The target is ribulose-phosphate 3-epimerase from Pseudomonadota.

Target sequence: MVKPVDRIVPDFAAAGASIITFHPEASEHVDRTLQLIKENGCKAGLVFNPATPLSYLDYVMDKLDVILLMSVNPGFGGQSFIPQTLDKLREVRRRIDESGFDIRLEVDGA

Starting nanobody, numbered sequentially: EVQLVESGGGVVQPGGSLRLSCAASGFTYPPFIMYWYRQAAGIERELIASITKEGEPEYVDSVKGRFTISRDNSENTMYLQMNSLRAEDTGLYYCATPTLRRFIISSVWGQGTLVTVSS

Backbone model:
Amino acid sequence: MVKPVDRIVPDFAAAGASIITFHPEASEHVDRTLQLIKENGCKAGLVFNPATPLSYLDYVMDKLDVILLMSVNPGFGGQSFIPQTLDKLREVRRRIDESGFDIRLEVDGA
Amino acid sequence: EVQLVESGGGVVQPGGSLRLSCAASGFTYPPFIMYWYRQAAGIERELIASITKEGEPEYVDSVKGRFTISRDNSENTMYLQMNSLRAEDTGLYYCATPTLRRFIISSVWGQGTLVTVSS
């Protein structure tokens, strides 16, 4: 993953993106990256690979429009569904419900 | 669909020169920024140079003054001119660019081209 992602956010927004999400590992300051996306007129979100820890959510829930959970690791052809995805999905749903923020939860790779 | 392909690697003596190419295909827009990385054996991949679509380059200190990054937007190709090569420049050289696919910022990487600096 090329880091940092902040440098290219305005370019993607100007090219017509309405939603921009990123892997938190690609940002040095996740809250700043989320704010930059929203300042460029886009909905902002985070993408979690199967092994990416949910602690990245701990202090940024108020800045999220979308959370995307990957059910397979990117870059591996022929991957099967990772069973822990259901447990992770339930935990993220619980955190969204407790937060009181309107955050869209999506699963990709099904 | 999007693809980066490096070429131009080879074996060269210390003090020699090589020119690497990175051909980009399948993009619906010119890549906004392109990178060169290198990886020596047993070491993590390191960024060495970048160039914006407007042609503004940046370099890490270890290659500044010896390497020149450039790009030709009409051929959608990036280049790395490597002069005054040293043994420590030996490694696998990758090009990379960020992409947006289904609203996710991601990266495209080439497969790499090998540069060996030895006598």
């Amino acid at each position: 993953m090329v880091k940092p992602v902040d440098r290219i956010v305005p370019d993607f927004a100007a090219a017509g993106a309405s939603i921009i999400t990123f892997h938190p590992e690609a940002s040095e300051h996740v809250d700043r990256t989320l704010q930059l996306i929203k300042e460029n007129g886009c909905k902002a979100g985070l993408v979690f690979n199967p092994a990416t820890p949910l602690s990245y959510l701990d202090y940024v829930m108020d800045k999220l429009d979308v959370i995307l959970l990957m059910s397979v690791n990117p870059g591996f052809g022929g991957q099967s569904f990772i069973p822990q995805t259901l447990d992770k999905l339930r935990e993220v749903r619980r955190r969204i419900d407790e937060s009181g923020f309107d955050i869209r939860l999506e699963v990709d790779g099904a | 669909e999007v693809q980066l392909v490096e070429s131009g690697g080879g074996v060269v003596q210390p003090g020699g020169s090589l020119r690497l190419s990175c051909a980009a295909s399948g993009f619906t827009y010119p890549p906004f920024i392109m990178y060169w990385y290198r990886q020596a054996a047993g070491i993590e991949r390191e960024l060495i140079a970048s160039i914006t679509k407007e042609g503004e380059p940046e370099y890490v200190d270890s290659v500044k003054g010896r390497f020149t990054i450039s790009r030709d937007n009409s051929e959608n190709t990036m280049y790395l001119q490597m002069n005054s090569l040293r043994a420590e420049d030996t490694g696998l050289y990758y090009c990379a660019t960020p992409t947006l696919r289904r609203f996710i910022i991601s990266s495209v990487w080439g497969q790499g081209t090998l540069v060996t600096v030895s006598s």

The structures and binding effects described here were predicted computationally, not measured in experiments.

The first trial was F103T+I104Y. In the binder's CDR3, Phe103 lay against target Ile19 and Thr21, and Ile104 against target Val47 and Leu68. The pair was predicted to impair binding. Tyr104 additionally reached target Thr21 and Met70, while Thr103 kept its backbone hydrogen bonds to Thr21 but stopped packing there, a loss that may have outweighed the gain.

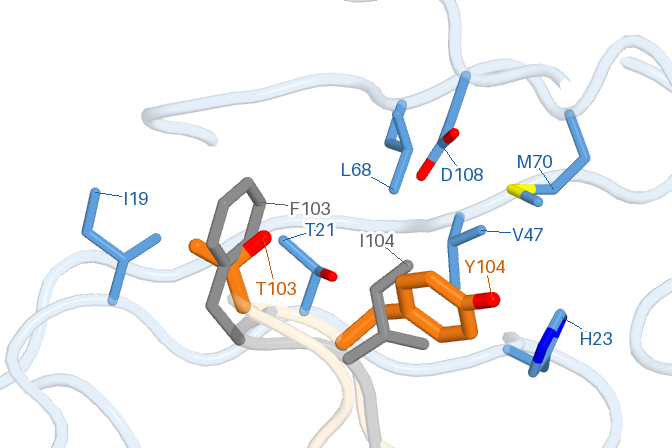
F103T+I104Y near target Ile19, Thr21 and Val47, with old side chains gray, new ones orange and target residues blue. Each close-up shows one of several predicted models, with close polar atoms joined by dashes; the text counts only contacts that most of the models share.

Next came I33E+S50M+L100M+F103N. Binder Ile33 touched target Arg7, which Ser50 grazed; Leu100 met target Phe12, and Phe103 covered Ile19 and Thr21. Predicted binding was essentially unchanged, so the starting design stayed. In a shifted pose, Glu33 formed a salt bridge with Arg7 and Met100 reached target Ile20, but Asn103 lost packing against Thr21. These effects may have canceled.

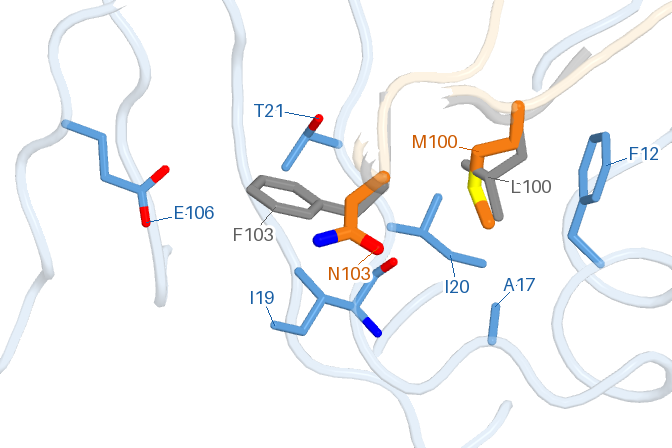
L100M+F103N near target Phe12, Ile19 and Ile20.

In T52W+P98H+F103H+I104V, the binder's Phe103 and Ile104, on the target's strands, changed alongside Thr52, which grazed target Arg7, and Pro98, which touched target Ile8. This was predicted to improve binding and became the best design so far. Trp52 spread over target Pro4, Arg7 and Ile8, while His103 preserved phenylalanine's contacts and added a hydrogen bond to target Glu106. Either might have helped, although neither mutation was tested alone.

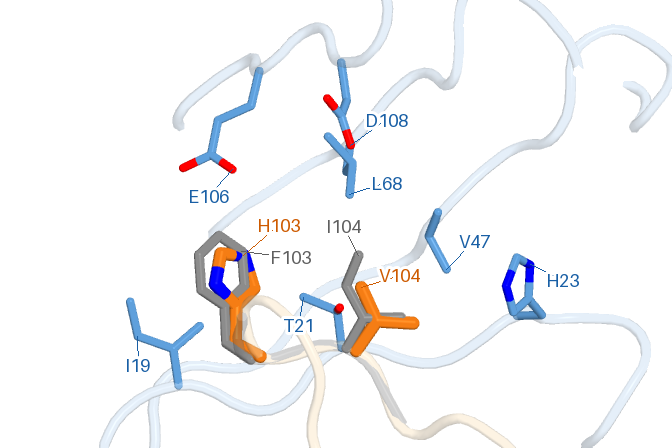
F103H+I104V near target Thr21, Val47 and Glu106.

On that background, Y35I+I105M replaced Tyr35, which brushed target Pro4, and Ile105, which sat against target Phe12 and Ile20 and paired backbones with Thr21. The mutations were predicted to impair binding severely. No reliable complex emerged, so contacts could not explain the loss.

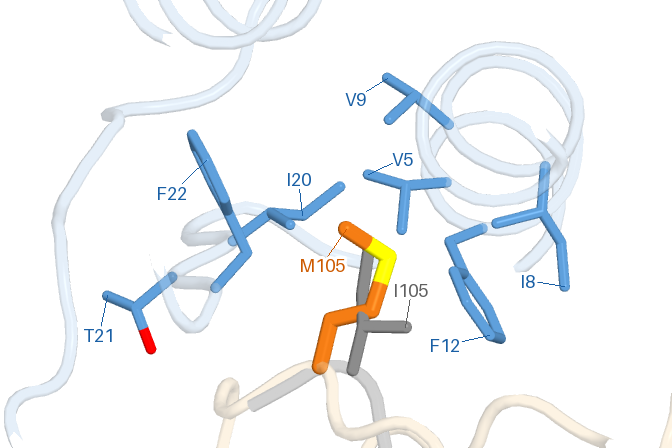
I105M near target Phe12, Ile20 and Thr21.

F32P+W52T+H103G removed three aromatic rings from the binder. Phe32 had touched target Ile8, Asp11 and Phe12; Trp52, target Pro4, Arg7 and Ile8; and His103, target Ile19, Thr21 and Glu106. Binding was predicted to be impaired. Pro32 missed Phe12, Thr52 only grazed Arg7, and Gly103 retained just a backbone hydrogen bond, suggesting that too much packing had gone.

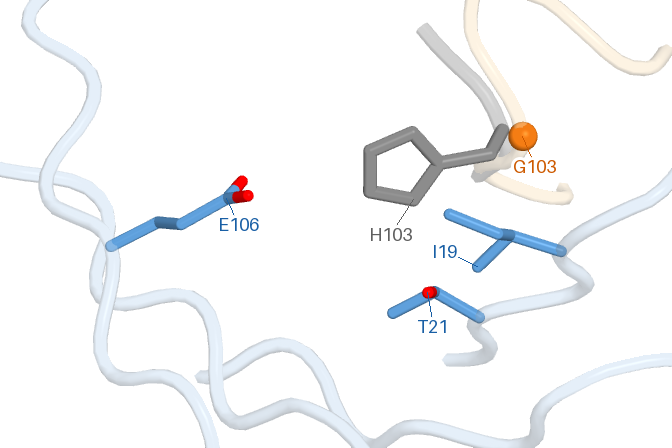
H103G near target Ile19, Thr21 and Glu106.

F32R+T99R put arginine in place of Phe32, on the target's helix, and Thr99, at the edge of target Phe12. The trial was predicted to impair binding. Arg32 formed a salt bridge with target Asp11, but binder Lys53 lost its own, and binder positions 29 and 32 both left Phe12. Hydrophobic contact was apparently sacrificed merely to give Asp11 a different partner.

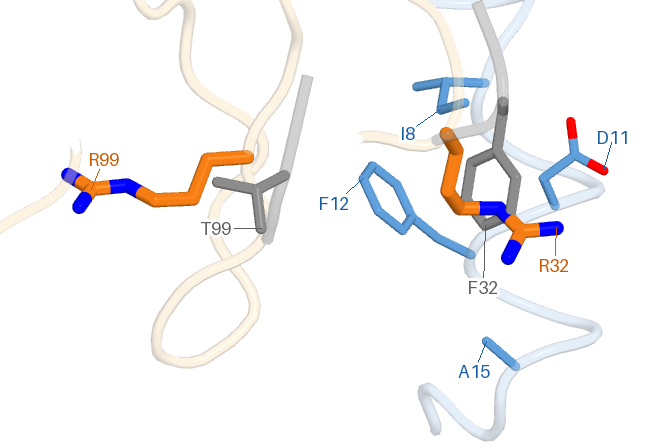
F32R+T99R near target Asp11 and Phe12.

F32P+W52T+E54D+H103G repeated the three ring removals and shortened Glu54, which paired with target Arg7 near the like-charged Asp11. The prediction was impaired binding. The pose moved, Thr52 and Asp54 made no lasting contacts, and binder Glu56 also lost Arg7. A new salt bridge from binder Glu58 seemingly could not compensate.

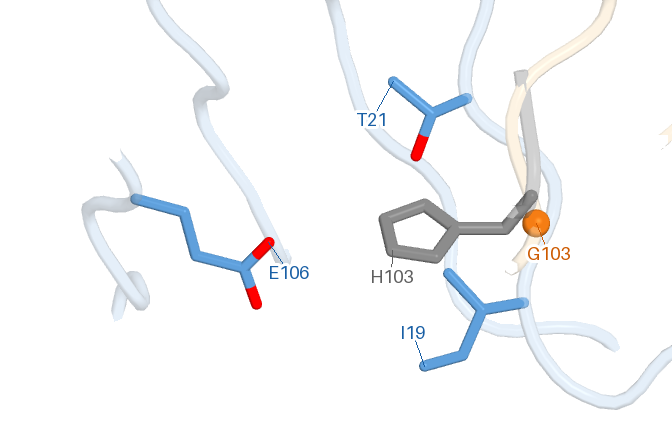
H103G beside target Ile19, Thr21 and Glu106.

I33M+W52E+H103L+V104H altered binder Ile33, barely reaching target Ile8; Trp52, on the helix; His103, on target Ile19 and Thr21; and Val104, on target Val47. It was predicted to impair binding greatly. Glu52 traded tryptophan's broad packing for a salt bridge to target Arg7, and Leu103 could not hydrogen-bond to target Glu106. These losses probably outweighed the added contacts of Met33 and His104.

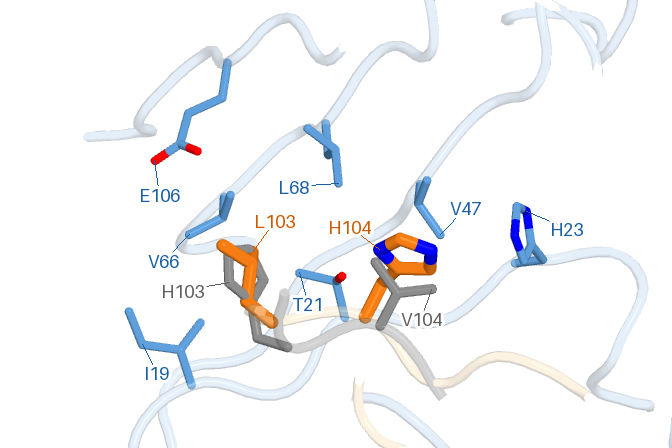
H103L+V104H near target Thr21, Val47 and Glu106.

W52T+E54D+H98P+H103G again shortened the binder's Trp52, Glu54 and His103, this time sparing Phe32 and replacing His98, which touched target Ile8. The set was predicted to impair binding. Pro98 still met Ile8, but Thr52, Asp54 and Gly103 gave up most of their predecessors' contacts, making them the likelier causes.

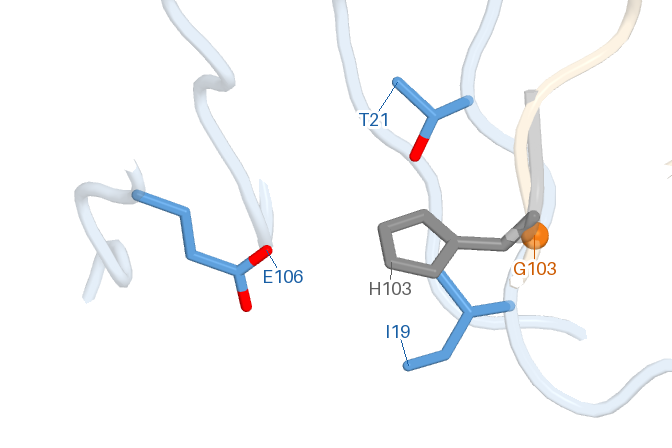
H103G with target Ile19, Thr21 and Glu106.

F32P+S107D changed Phe32, against target Ile8, Asp11 and Phe12, and Ser107, which had no consistent partner. Predicted to improve binding, both mutations were carried forward. Pro32 kept the same neighbors, Asp107 remained unengaged, and binder Tyr29 gained target Ala15. Proline may have shaped CDR1 favorably, but the contacts did not reveal which mutation mattered.

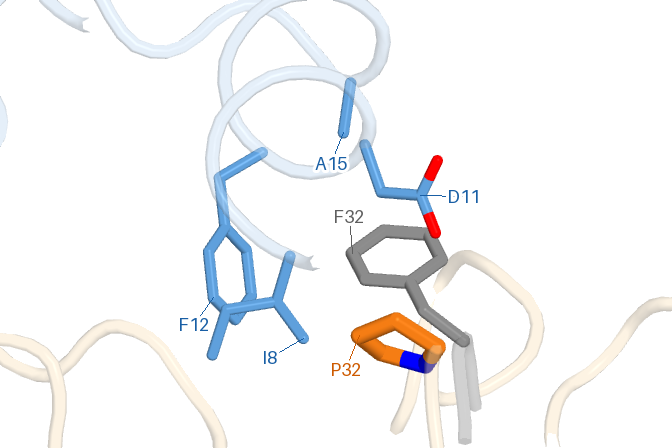
F32P near target Ile8, Asp11 and Phe12.

I33K+V104L followed, at binder positions that skimmed target Ile8 and rested on target Val47, respectively. The combination was predicted to impair binding. Lys33 found no partner; Leu104 added target Phe22 and His23, while binder His103 lost its bond to target Glu106. Perhaps lysine was unwelcome near the target's positive Arg7, though the contacts left the cause open.

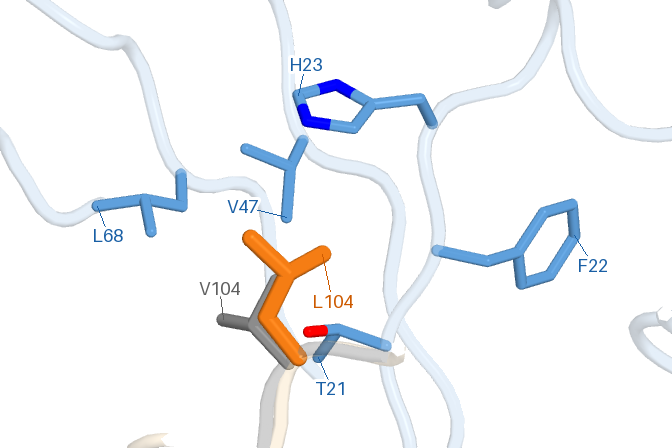
V104L near target Phe22, His23 and Val47.

I33Y+S50W+R102E involved binder residues with little contact: Ile33 grazed target Ile8, and Ser50 and Arg102 held nothing steadily. A large impairment of binding was predicted. Tyr33 hydrogen-bonded to target Arg7 and Trp50 met target Lys3, but binder Trp52 lost Ile8, and Glu102 lay near target Asp108. Crowding and charge repulsion were plausible causes.

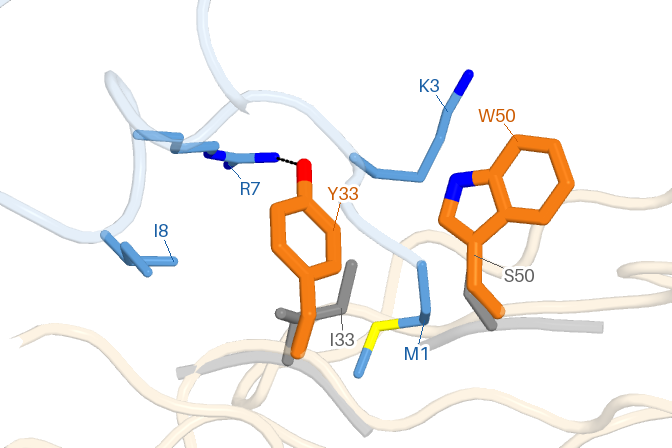
I33Y+S50W near target Lys3, Arg7 and Ile8.

Y35F+T99A removed hydroxyl groups from binder residues that lightly touched target Pro4 and Phe12. It was predicted to leave binding about the same and was not kept. Phe35 settled against target Val2 and Lys3, suggesting that extra contact with this end of the chain offered little.

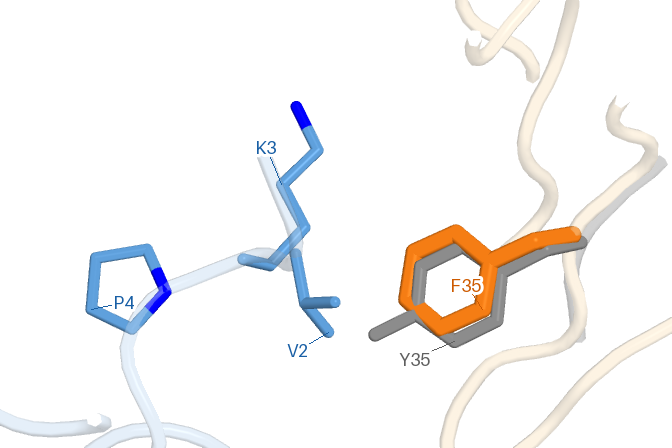
Y35F near target Val2, Lys3 and Pro4.

T99R+L100M+I105M centered on target Phe12, which binder Thr99 brushed and Leu100 and Ile105 pressed against; Ile105 also met target Ile8 and Ile20. This was predicted to impair binding sharply. Arg99 stayed peripheral, Met100 gained Ile20, and Met105 exchanged Ile20 for target Val5. Both trials containing I105M had fared very poorly, hinting that branched isoleucine suited this backbone pairing better than flexible methionine.

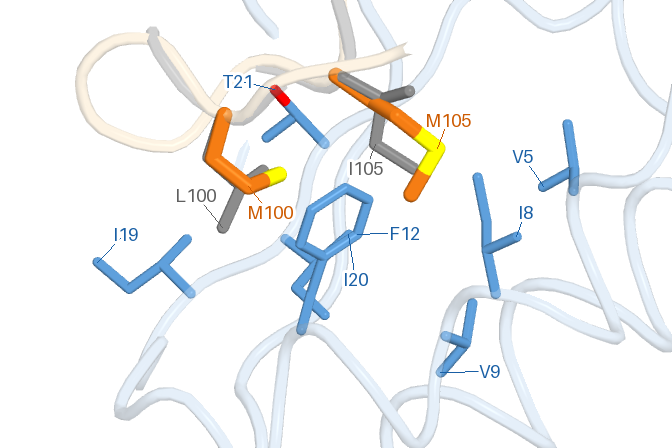
L100M+I105M near target Val5, Phe12 and Ile20.

Y35R+T99S revisited the binder's glancing contacts with target Pro4 and Phe12. Together the mutations were predicted to impair binding. Arg35 leaned on Pro4 without forming a salt bridge, and Ser99 remained marginal. The contacts gave no clear explanation.

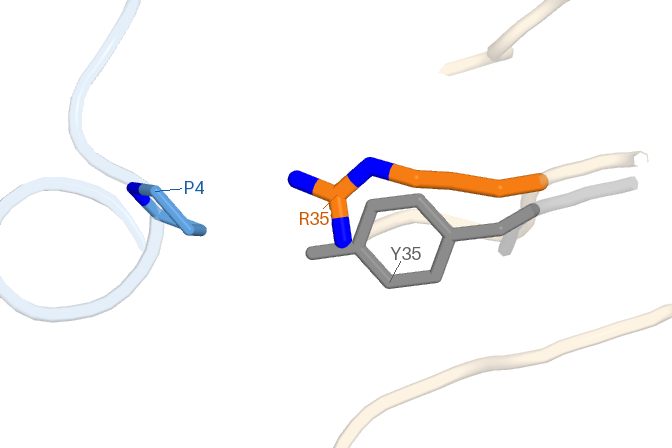
Y35R beside target Pro4.

Y29F+P30G+K53R changed Tyr29, on target Phe12 and Ala15; Pro30, without a stable contact; and Lys53, paired with target Asp11. The trio was predicted to improve binding, giving a new best design so far. Phe29 extended to target Gly16 and Ala17, Gly30 grazed Asp11, and Arg53 kept the salt bridge. A more flexible loop may have let the less polar ring settle closer. Binder His103 lost its bond to target Glu106, suggesting that bond was dispensable.

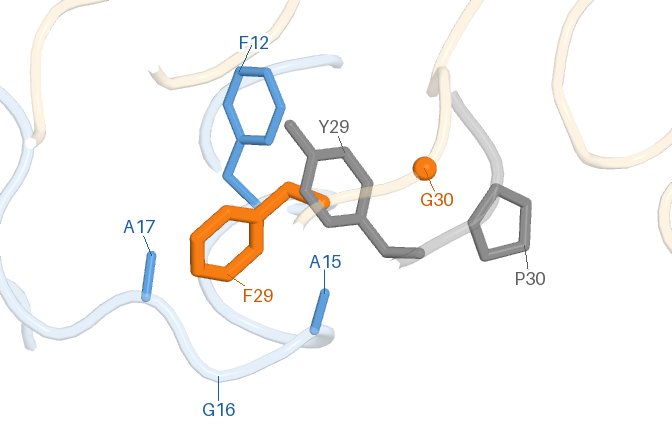
Y29F+P30G near target Phe12, Ala15, Gly16 and Ala17, with the old binder laid onto the new pose.

F29R+Y35F+L100E then replaced that Phe29, along with binder Tyr35, beside target Pro4, and Leu100, on target Phe12 and Ile20. Binding was predicted to be severely impaired, and no dependable pose was found. Placing charges against the hydrophobic patch around Phe12 was a likely cause.

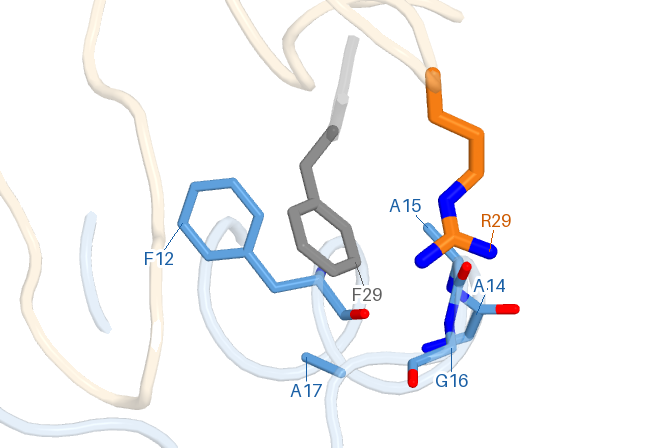
F29R near target Phe12 and Ala15, with the variant laid onto the earlier design's pose.

P32I+I33V+W52T+E54K ran along the target's helix, where binder Pro32 and Trp52 were seated, Ile33 skimmed target Ile8, and Glu54 paired with target Arg7. It was predicted to impair binding greatly. Ile32 kept proline's contacts and Val33 gained some, but Thr52 hardly reached Arg7 and Lys54 lost the salt bridge. Binder Phe29 and Arg53 also lost contacts, suggesting a wider loosening.

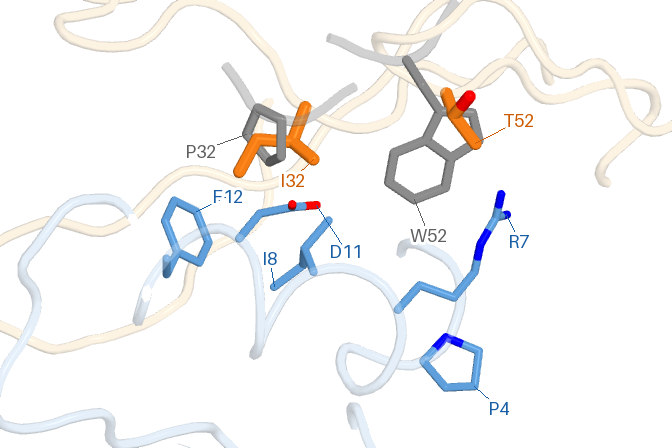
P32I+W52T near target Arg7, Ile8 and Phe12.

R53Y+I105T replaced Arg53, the partner of target Asp11, and Ile105, which lay against target Ile20 and Phe22 and bonded to Thr21. The mutations were predicted to impair binding drastically, leaving no trustworthy pose. Losing a salt bridge and putting a small polar residue in a hydrophobic site could both have contributed.

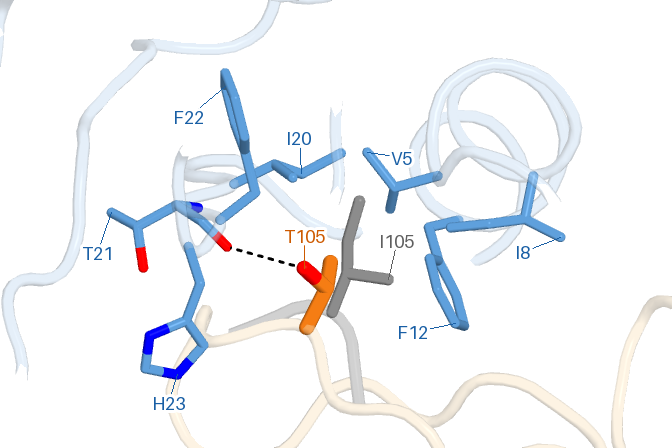
I105T near target Ile20, Thr21 and Phe22.

The best design overall carried Y29F+P30G+F32P+T52W+K53R+P98H+F103H+I104V+S107D. Its interface was modeled confidently, and the mutations together were predicted to improve binding greatly over the start.

Final sequence: EVQLVESGGGVVQPGGSLRLSCAASGFTFGPPIMYWYRQAAGIERELIASIWREGEPEYVDSVKGRFTISRDNSENTMYLQMNSLRAEDTGLYYCATHTLRRHVISDVWGQGTLVTVSS

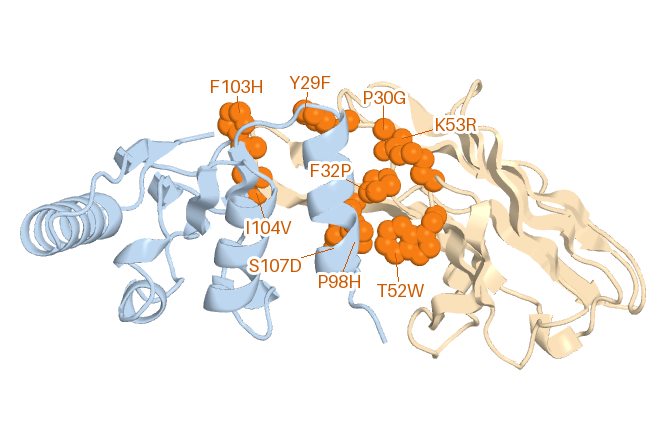
The final complex, with the target pale blue, the binder pale orange and mutated side chains as orange spheres.

The predictions favored a binder that engaged both the target's helix and its neighboring strands. On the helix, this meant nonpolar packing: aromatic Phe29 over target Phe12 and Ala15 to Ala17, compact Pro32 and aliphatic Leu100 around Phe12, and broad Trp52 across target Pro4, Arg7 and Ile8, with His98 also on Ile8. Complementary charges accompanied it, with binder Arg53 facing target Asp11, and binder Glu54 and Glu56 facing target Arg7.

On the strands, the predictions favored backbone hydrogen bonds from binder positions 103 and 105 to target Thr21, supported by the His103 ring on target Ile19, small Val104 on target Val47, and branched, hydrophobic Ile105 on target Ile20 and Phe22. They disfavored designs that shrank binder Trp52, put glycine at 103, replaced Ile105, crowded positions 33 and 50 with aromatics, or placed charges against target Phe12 or an acid near target Asp108. Because every trial combined mutations, each of these single-position preferences remained an inference.